Scientist: The target is bacterial integration host factor subunit alpha, part of a DNA-bending protein.

Its sequence is: MALTKAEIADRLFTEIGLTKREAKELVEHFFNTIRSFLEKGRQVKLSGFGNFELHDKKERPGRNPKTGEEIPVSARRVVTFKGGQKLRARVEAYAGKESRNSGAGEQSQAE

The starting 94-residue minibinder is: GKLDEAELLIDTAEEMAENYDDEPMKEVKKALKEIRKAKEEKDEKKAKKKIKKKARKLAKRLYKFAKKTKDEEKKLVYQTLILILLAIIEILSQ

Predicted complex (target, then binder):
């Protein structure tokens, strides 16, 4: 299941009790910092949790979905998350037990 | 069960915290031990409630650490820990 930045922020507000402003700031800072580190060539390894990696994507034809304006999607580097071996194994065992939520692969992407 | 799934994330948070020895992280490690000890509660309903309460408290404390630090890497670690704690609360609320 992929969560948006807005959904994560909402859950921080409802479950942790951060204000909506604090939650949005946390989520935006989290992903922006990861992107910044990776773009500078710094490794973002969170031992016990996993690694964030950059993957280069080639320029492709695109369009701004809000304006309809034709804009090439530039070649860019996207952030992906790769869970550590222990975490992935436990997630896969859990997903198998639930049967309905088996899409544990890499489903969220920051662009 | 849900407590076992939460334990996966408790393990993950503890492994992350073990990489650091500064005073904020020592406080985090102590709080994580308390969360793990709460999992040992024999009444499953009481265990879930106690873990969620402690996880919320720790997440709020981590937010304060993240706001104060000027070390961007540590800020990222604190924020990741907050998200792990959120996931624990979500699992135990199902």
């Amino acid at each position: 299941m992929a969560l948006t930045k807005a959904e994560i922020a909402d859950r921080l507000f409802t479950e942790i009790g951060l204000t909506k402003r604090e939650a949005k700031e946390l989520v935006e800072h989290f992903f922006n910092t990861i992107r910044s580190f990776l773009e500078k060539g710094r490794q973002v390894k969170l031992s016990g949790f996993g690694n964030f990696e950059l993957h280069d994507k080639k320029e492709r034809p695109g369009r701004n979905p809000k304006t309809g304006e034709e804009i090439p999607v530039s070649a860019r580097r996207v952030v992906t998350f790769k869970g550590g071996q222990k975490l992935r194994a436990r997630v896969e065992a859990y997903a198998g037990k639930e049967s309905r939520n088996s899409g544990a692969g890499e489903q969220s992407q920051a662009e | 069960g849900k407590l076992d799934e939460a334990e996966l994330l408790i393990d993950t948070a503890e492994e992350m915290a073990e990489n650091y020895d500064d005073e904020p992280m020592k406080e985090v490690k102590k709080a994580l031990k308390e969360i793990r000890k709460a999992k040992e509660e024999k009444d499953e309903k009481k265990a879930k409630k106690k873990i969620k309460k402690k996880a919320r408290k720790l997440a709020k404390r981590l937010y304060k650490f993240a706001k104060k630090t000027k070390d961007e890497e540590k800020k990222l670690v604190y924020q990741t820990l907050i998200l792990i704690l959120l996931a624990i609360i979500e699992i135990l609320s199902q």

Where is the site?

Colleague: It spans the target's first two helices, a strand and turn, and a helix toward the C-terminus. Binder helices 1, 3 and 4 face it. Every structure and binding effect here is computed, not measured.

Scientist: What does K60R/L86I do?

Colleague: Predicted binding is reduced. On binder helix 3, Arg60 keeps the lysine's contact with target Ile16 but loses Gly17. On helix 4, Ile86 still meets target Arg11, Leu12 and Ile16, but no longer Glu15. Either substitution could be responsible, and neither is kept.

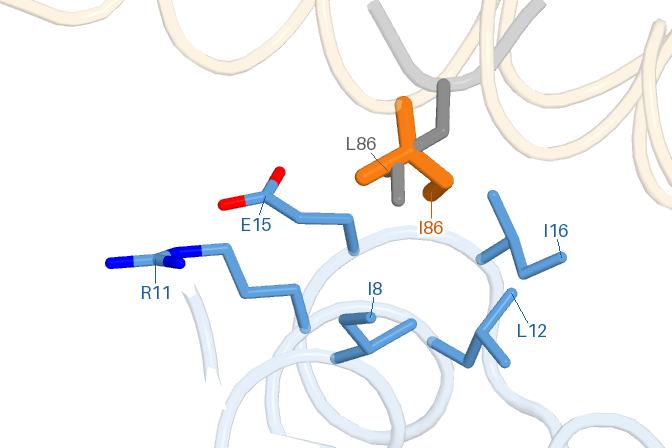
L86I beside target Ile8, Arg11, Leu12, Glu15 and Ile16, with the old side chain gray, the new orange and target residues blue. The close-ups each come from a single predicted structure, whose polar contacts are dashed; some don't hold up in repeat predictions, and the text doesn't count them.

Scientist: And R56K, on helix 3?

Colleague: Predicted binding is essentially unchanged. Binder Arg56 forms a salt bridge with target Glu15 and hydrogen-bonds to its backbone, whereas lysine rests against target Ile16. One contact may compensate for the others. Arginine stays.

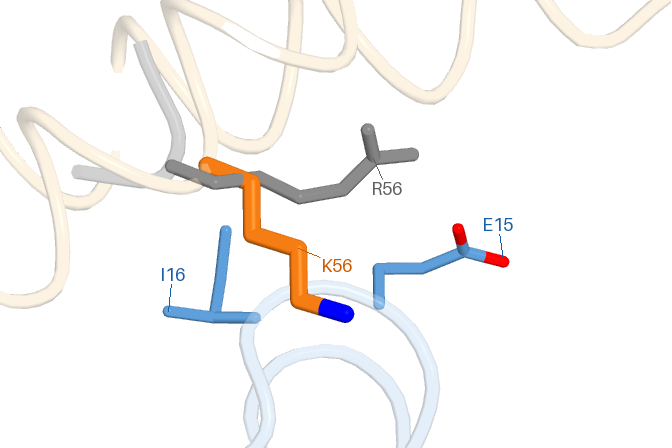
R56K with target Glu15 and Ile16.

Scientist: What about L8Q, on helix 1?

Colleague: The mutant is about as likely to bind, by the model. Binder Leu8 lies against target Arg90, while glutamine finds no lasting partner, so that contact seems to contribute little here. Leucine remains.

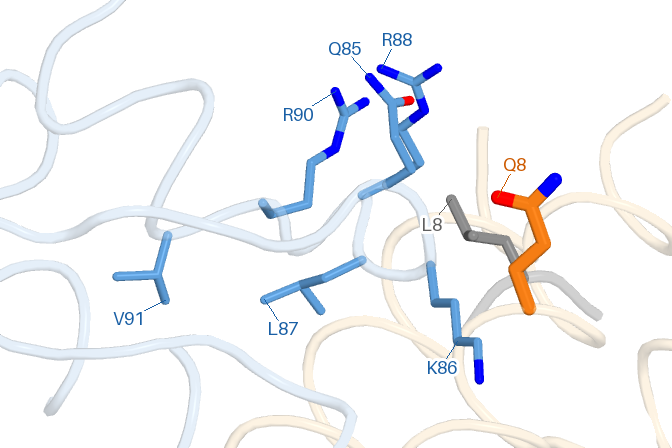
L8Q near target Lys86, Leu87, Arg90 and Val91.

Scientist: How does L8F/Q79I fare?

Colleague: There is no clear predicted gain or loss, and the pair is dropped. Binder Phe8 reaches target Leu87 as well as Arg90. On helix 4, Ile79 retains target Leu26 and Phe30 but cannot make glutamine's hydrogen bond to His29. Elsewhere, binder Leu76 gains target Thr33 and Phe37, while binder Glu15 and Ile82 lose packing. These changes may cancel.

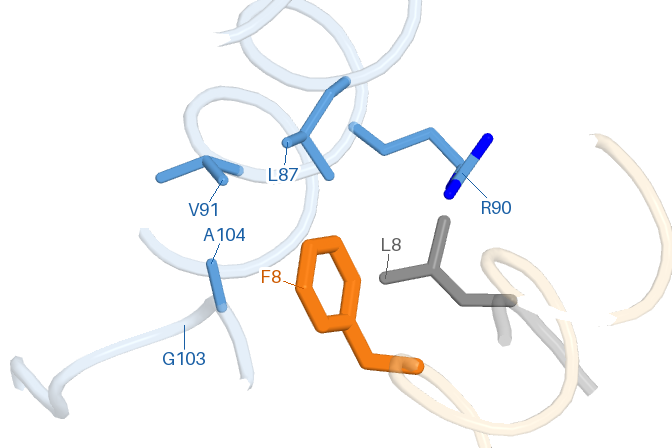
L8F near target Leu87, Arg90 and Val91.

Scientist: What happens with E15D, on binder helix 1?

Colleague: It gives a predicted gain and enters the parent sequence. The glutamate touches target Gly48 and pairs with Lys86. Aspartate forms salt bridges with both Lys86 and Arg90, so the shorter side chain probably places the same charge better between these basic target residues.

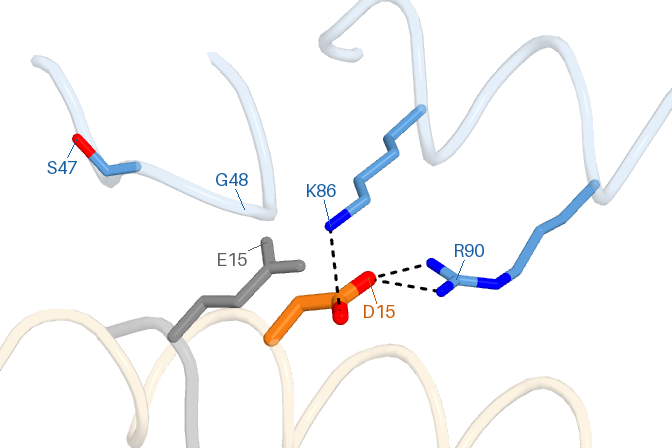
E15D with target Ser47, Gly48, Lys86 and Arg90.

Scientist: And D11E/E90N on that parent sequence?

Colleague: Predicted binding stays level. On binder helix 1, either acid at position 11 pairs with target Arg90. On helix 4, Asn90 trades a salt bridge to target Arg11 for a hydrogen bond, while removing a negative charge near target Glu15. Lost attraction may offset relieved repulsion. Neither substitution is adopted.

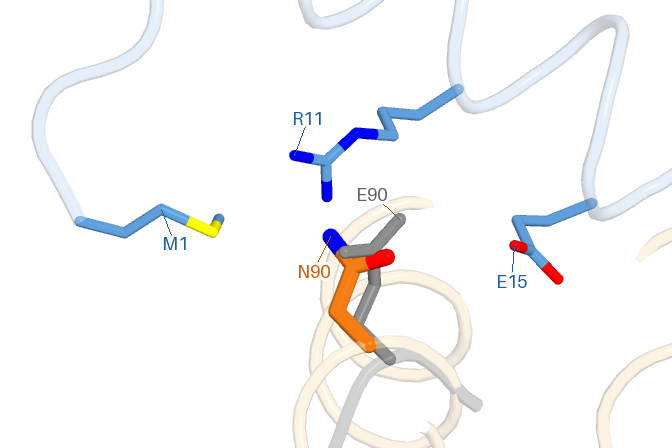
E90N with target Met1, Arg11 and Glu15.

Scientist: What does A59E/Y63L do on helix 3?

Colleague: It brings a large predicted loss and is discarded. In the parent sequence, Ala59 sits against target Ile16, and Tyr63 against target Leu18, Glu22 and Leu26. The mutant cannot be placed reliably on the target. Putting charge against isoleucine or removing the broad aromatic ring could each be costly.

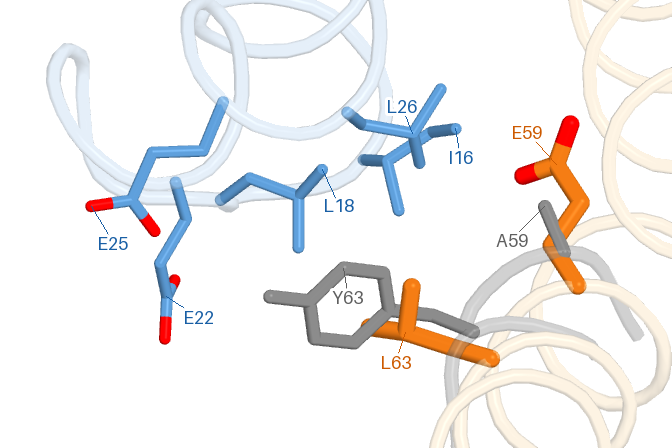
A59E/Y63L with target Ile16, Leu18, Glu22 and Leu26.

Scientist: And E73M, on helix 4?

Colleague: The modelled interface improves. Binder Glu73 touches target Phe37 and forms a salt bridge with Arg42. Methionine gives up that bridge but contacts both Phe37 and Leu46, suggesting that a flexible nonpolar chain suits this hydrophobic target patch. It joins E15D in the parent sequence.

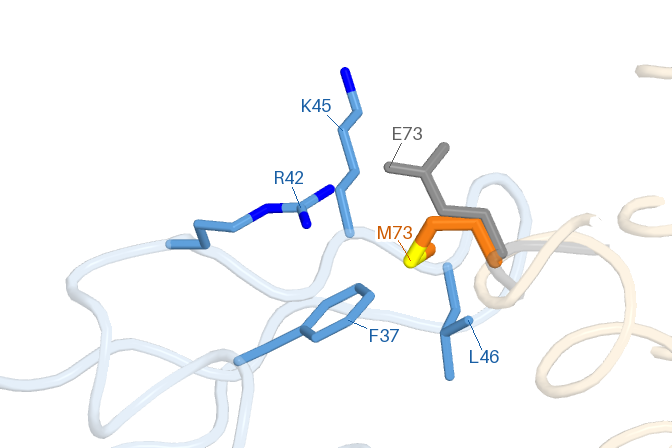
E73M with target Phe37, Arg42, Lys45 and Leu46.

Scientist: What about L76R, a turn along?

Colleague: That mutant is far less likely to bind, by the model. Binder Leu76 nestles among target Phe30, Thr33 and Ile34. With arginine, no dependable bound arrangement emerges, plausibly because burying a long, charged side chain there is unfavorable. Leucine stays.

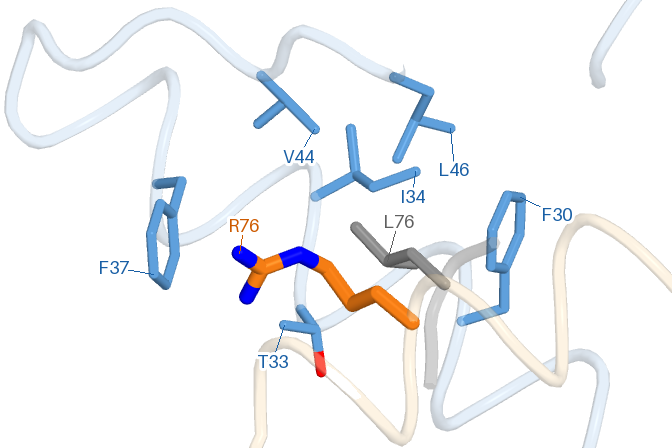
L76R with target Phe30, Thr33, Ile34 and Phe37.

Scientist: How does S93N fare, near the binder's C-terminus?

Colleague: Predicted binding is about the same. Serine only grazes target Glu15, while asparagine hydrogen-bonds to it. Meanwhile, binder Asp4 loses target Tyr94. A hydrogen bond competing with water may add little, and serine is retained.

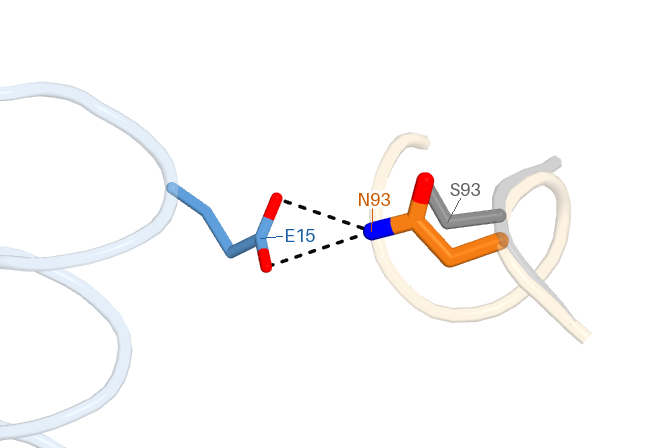
S93N beside target Glu15.

Scientist: And I84L, on helix 4?

Colleague: The modelled interface neither improves nor deteriorates. Leucine reaches target Phe49, where Ile84 has no persistent contact in this parent sequence. The added packing apparently counts for little, so the substitution is not carried forward.

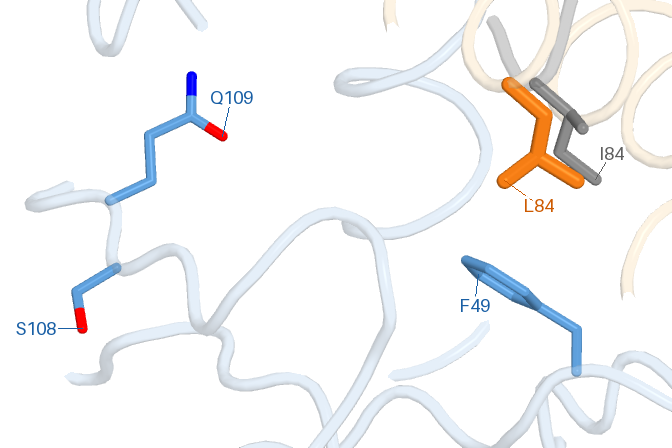
I84L with target Phe49, Ser108 and Gln109.

Scientist: What comes of L86V/I91Y, on the same helix?

Colleague: A predicted loss, so both are dropped. Binder Val86 keeps target Arg11 and Ile16 but loses Leu12 and Glu15. Neither residue at binder position 91 contacts the target consistently. Together with the mutant containing L86I, this suggests leucine fits better than beta-branched side chains, though neither mutant isolates position 86.

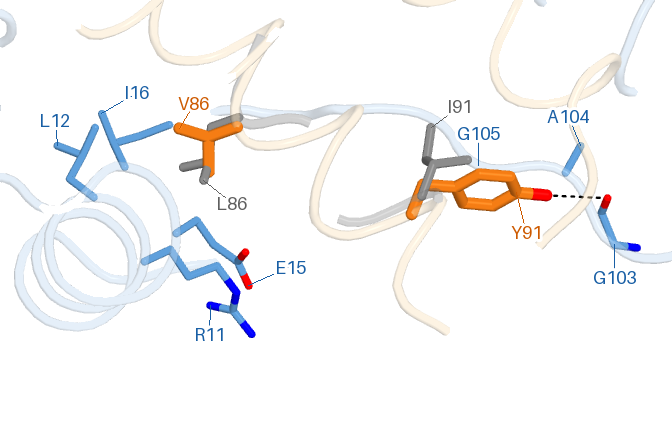
L86V/I91Y with target Arg11, Leu12, Glu15, Ile16 and Ala104.

Scientist: And D4R/L9Y, on helix 1?

Colleague: Predicted binding is effectively unchanged. Binder Asp4 touches target Tyr94, whereas Arg4 lies against the similarly charged target Lys97. Binder Leu9 has no regular target partner, but Tyr9 meets target Gly105 and hydrogen-bonds to the Ala104 backbone. That target tail may be too flexible to help much. The parent sequence stands.

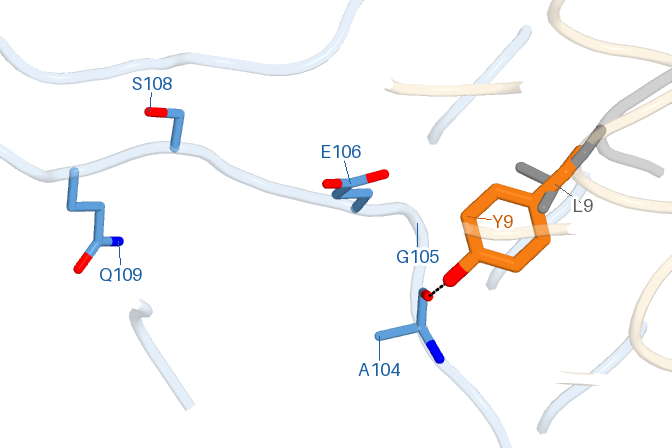
L9Y near target Ala104, Gly105 and Glu106.

Scientist: What does M16Q/I91P do?

Colleague: The modelled interface deteriorates. On binder helix 1, Met16 covers target Gly48 and Phe49, while glutamine instead hydrogen-bonds to the target backbone at Leu46 and Ser47. Binder Glu5 and Asp11 also lose target Tyr94 and Arg90, respectively. Binder Pro91, like the isoleucine, has no stable target contact, but could distort helix 4. Either substitution might explain the loss, and neither is kept.

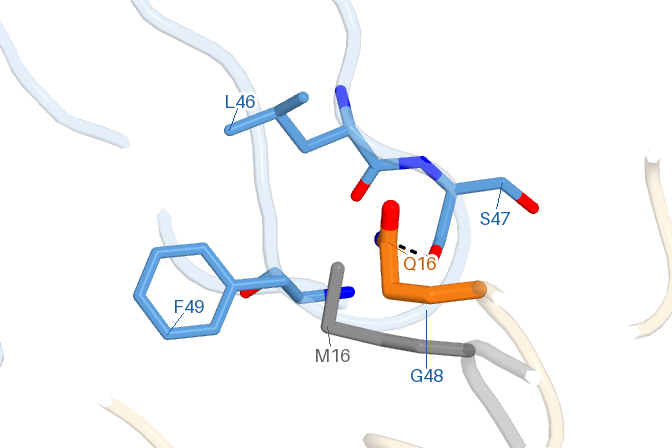
M16Q with target Leu46, Ser47, Gly48 and Phe49.

Scientist: How about E5K/D11G, on helix 1?

Colleague: Predicted binding is improved, and both enter the parent sequence. Binder Lys5 loses the glutamate's contact with target Tyr94, and Gly11 only brushes target Arg90, without aspartate's salt bridge. Binder Thr12 gains target Leu87, but the contacts, mostly lost, do not explain the gain. Neither substitution can be credited alone.

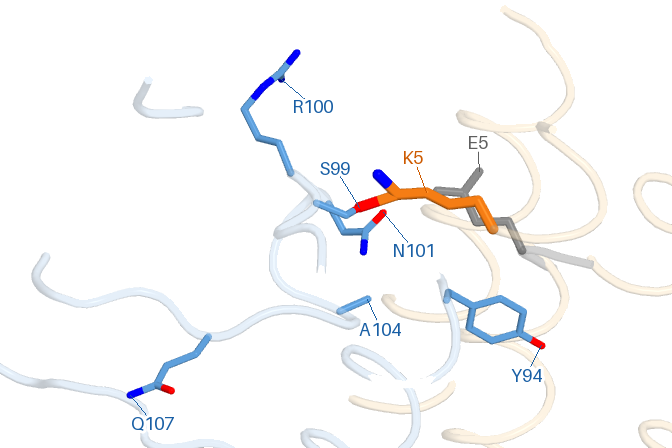
E5K near target Tyr94, Ser99, Arg100 and Asn101.

Scientist: And L8F by itself, in this parent sequence?

Colleague: The mutant is less likely to bind, by the model. Phenylalanine keeps leucine's contacts with target Arg90, Val91 and Tyr94 and adds Leu87. However, binder Thr12 loses that same Leu87, and binder Met16 loses target Gly48. The ring may crowd its neighbors in this setting, although it is tolerated alongside Q79I in the starting design. Leucine stays.

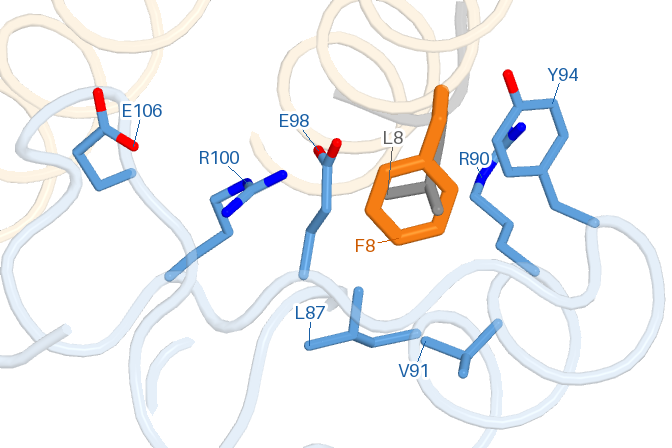
L8F with target Leu87, Arg90, Val91 and Tyr94.

Scientist: Which design comes out best overall?

Colleague: The one carrying E5K/D11G/E15D/E73M, with a large predicted gain over the start and a confidently modelled interface.

Its sequence is: GKLDKAELLIGTAEDMAENYDDEPMKEVKKALKEIRKAKEEKDEKKAKKKIKKKARKLAKRLYKFAKKTKDEMKKLVYQTLILILLAIIEILSQ

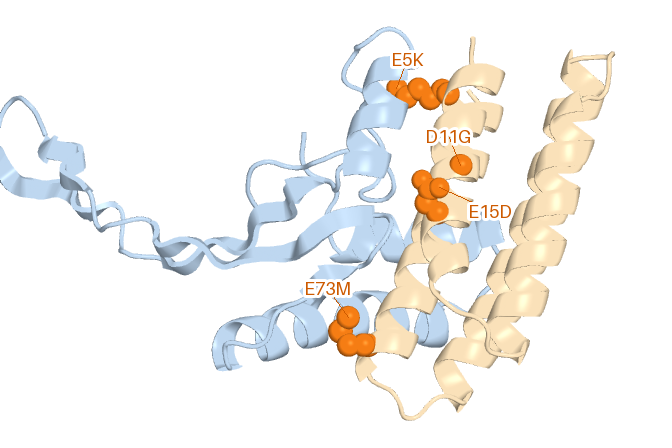
The whole final complex, with the target pale blue, the binder pale orange and side chains differing from the start as orange spheres.

Scientist: So what does this target want from a binder?

Colleague: The predictions favor a largely nonpolar face on binder helix 4: Met73 against target Phe37, Leu76 against target Phe30 and Ile34, and probably leucine at 86 against target Leu12 and Ile16. On helix 3, they favor keeping small Ala59 and aromatic Tyr63 together. On helix 1, they favor a short acid at 15 near target Lys86 and Arg90, Lys5 paired with Gly11, and probably methionine at 16 over target Phe49.

They argue against arginine at binder position 76, the A59E/Y63L pair, and phenylalanine at 8 in the final setting. More tentatively, they disfavor beta branching at 86 and proline in helix 4. Extra contacts at the rim do not by themselves promise a predicted gain.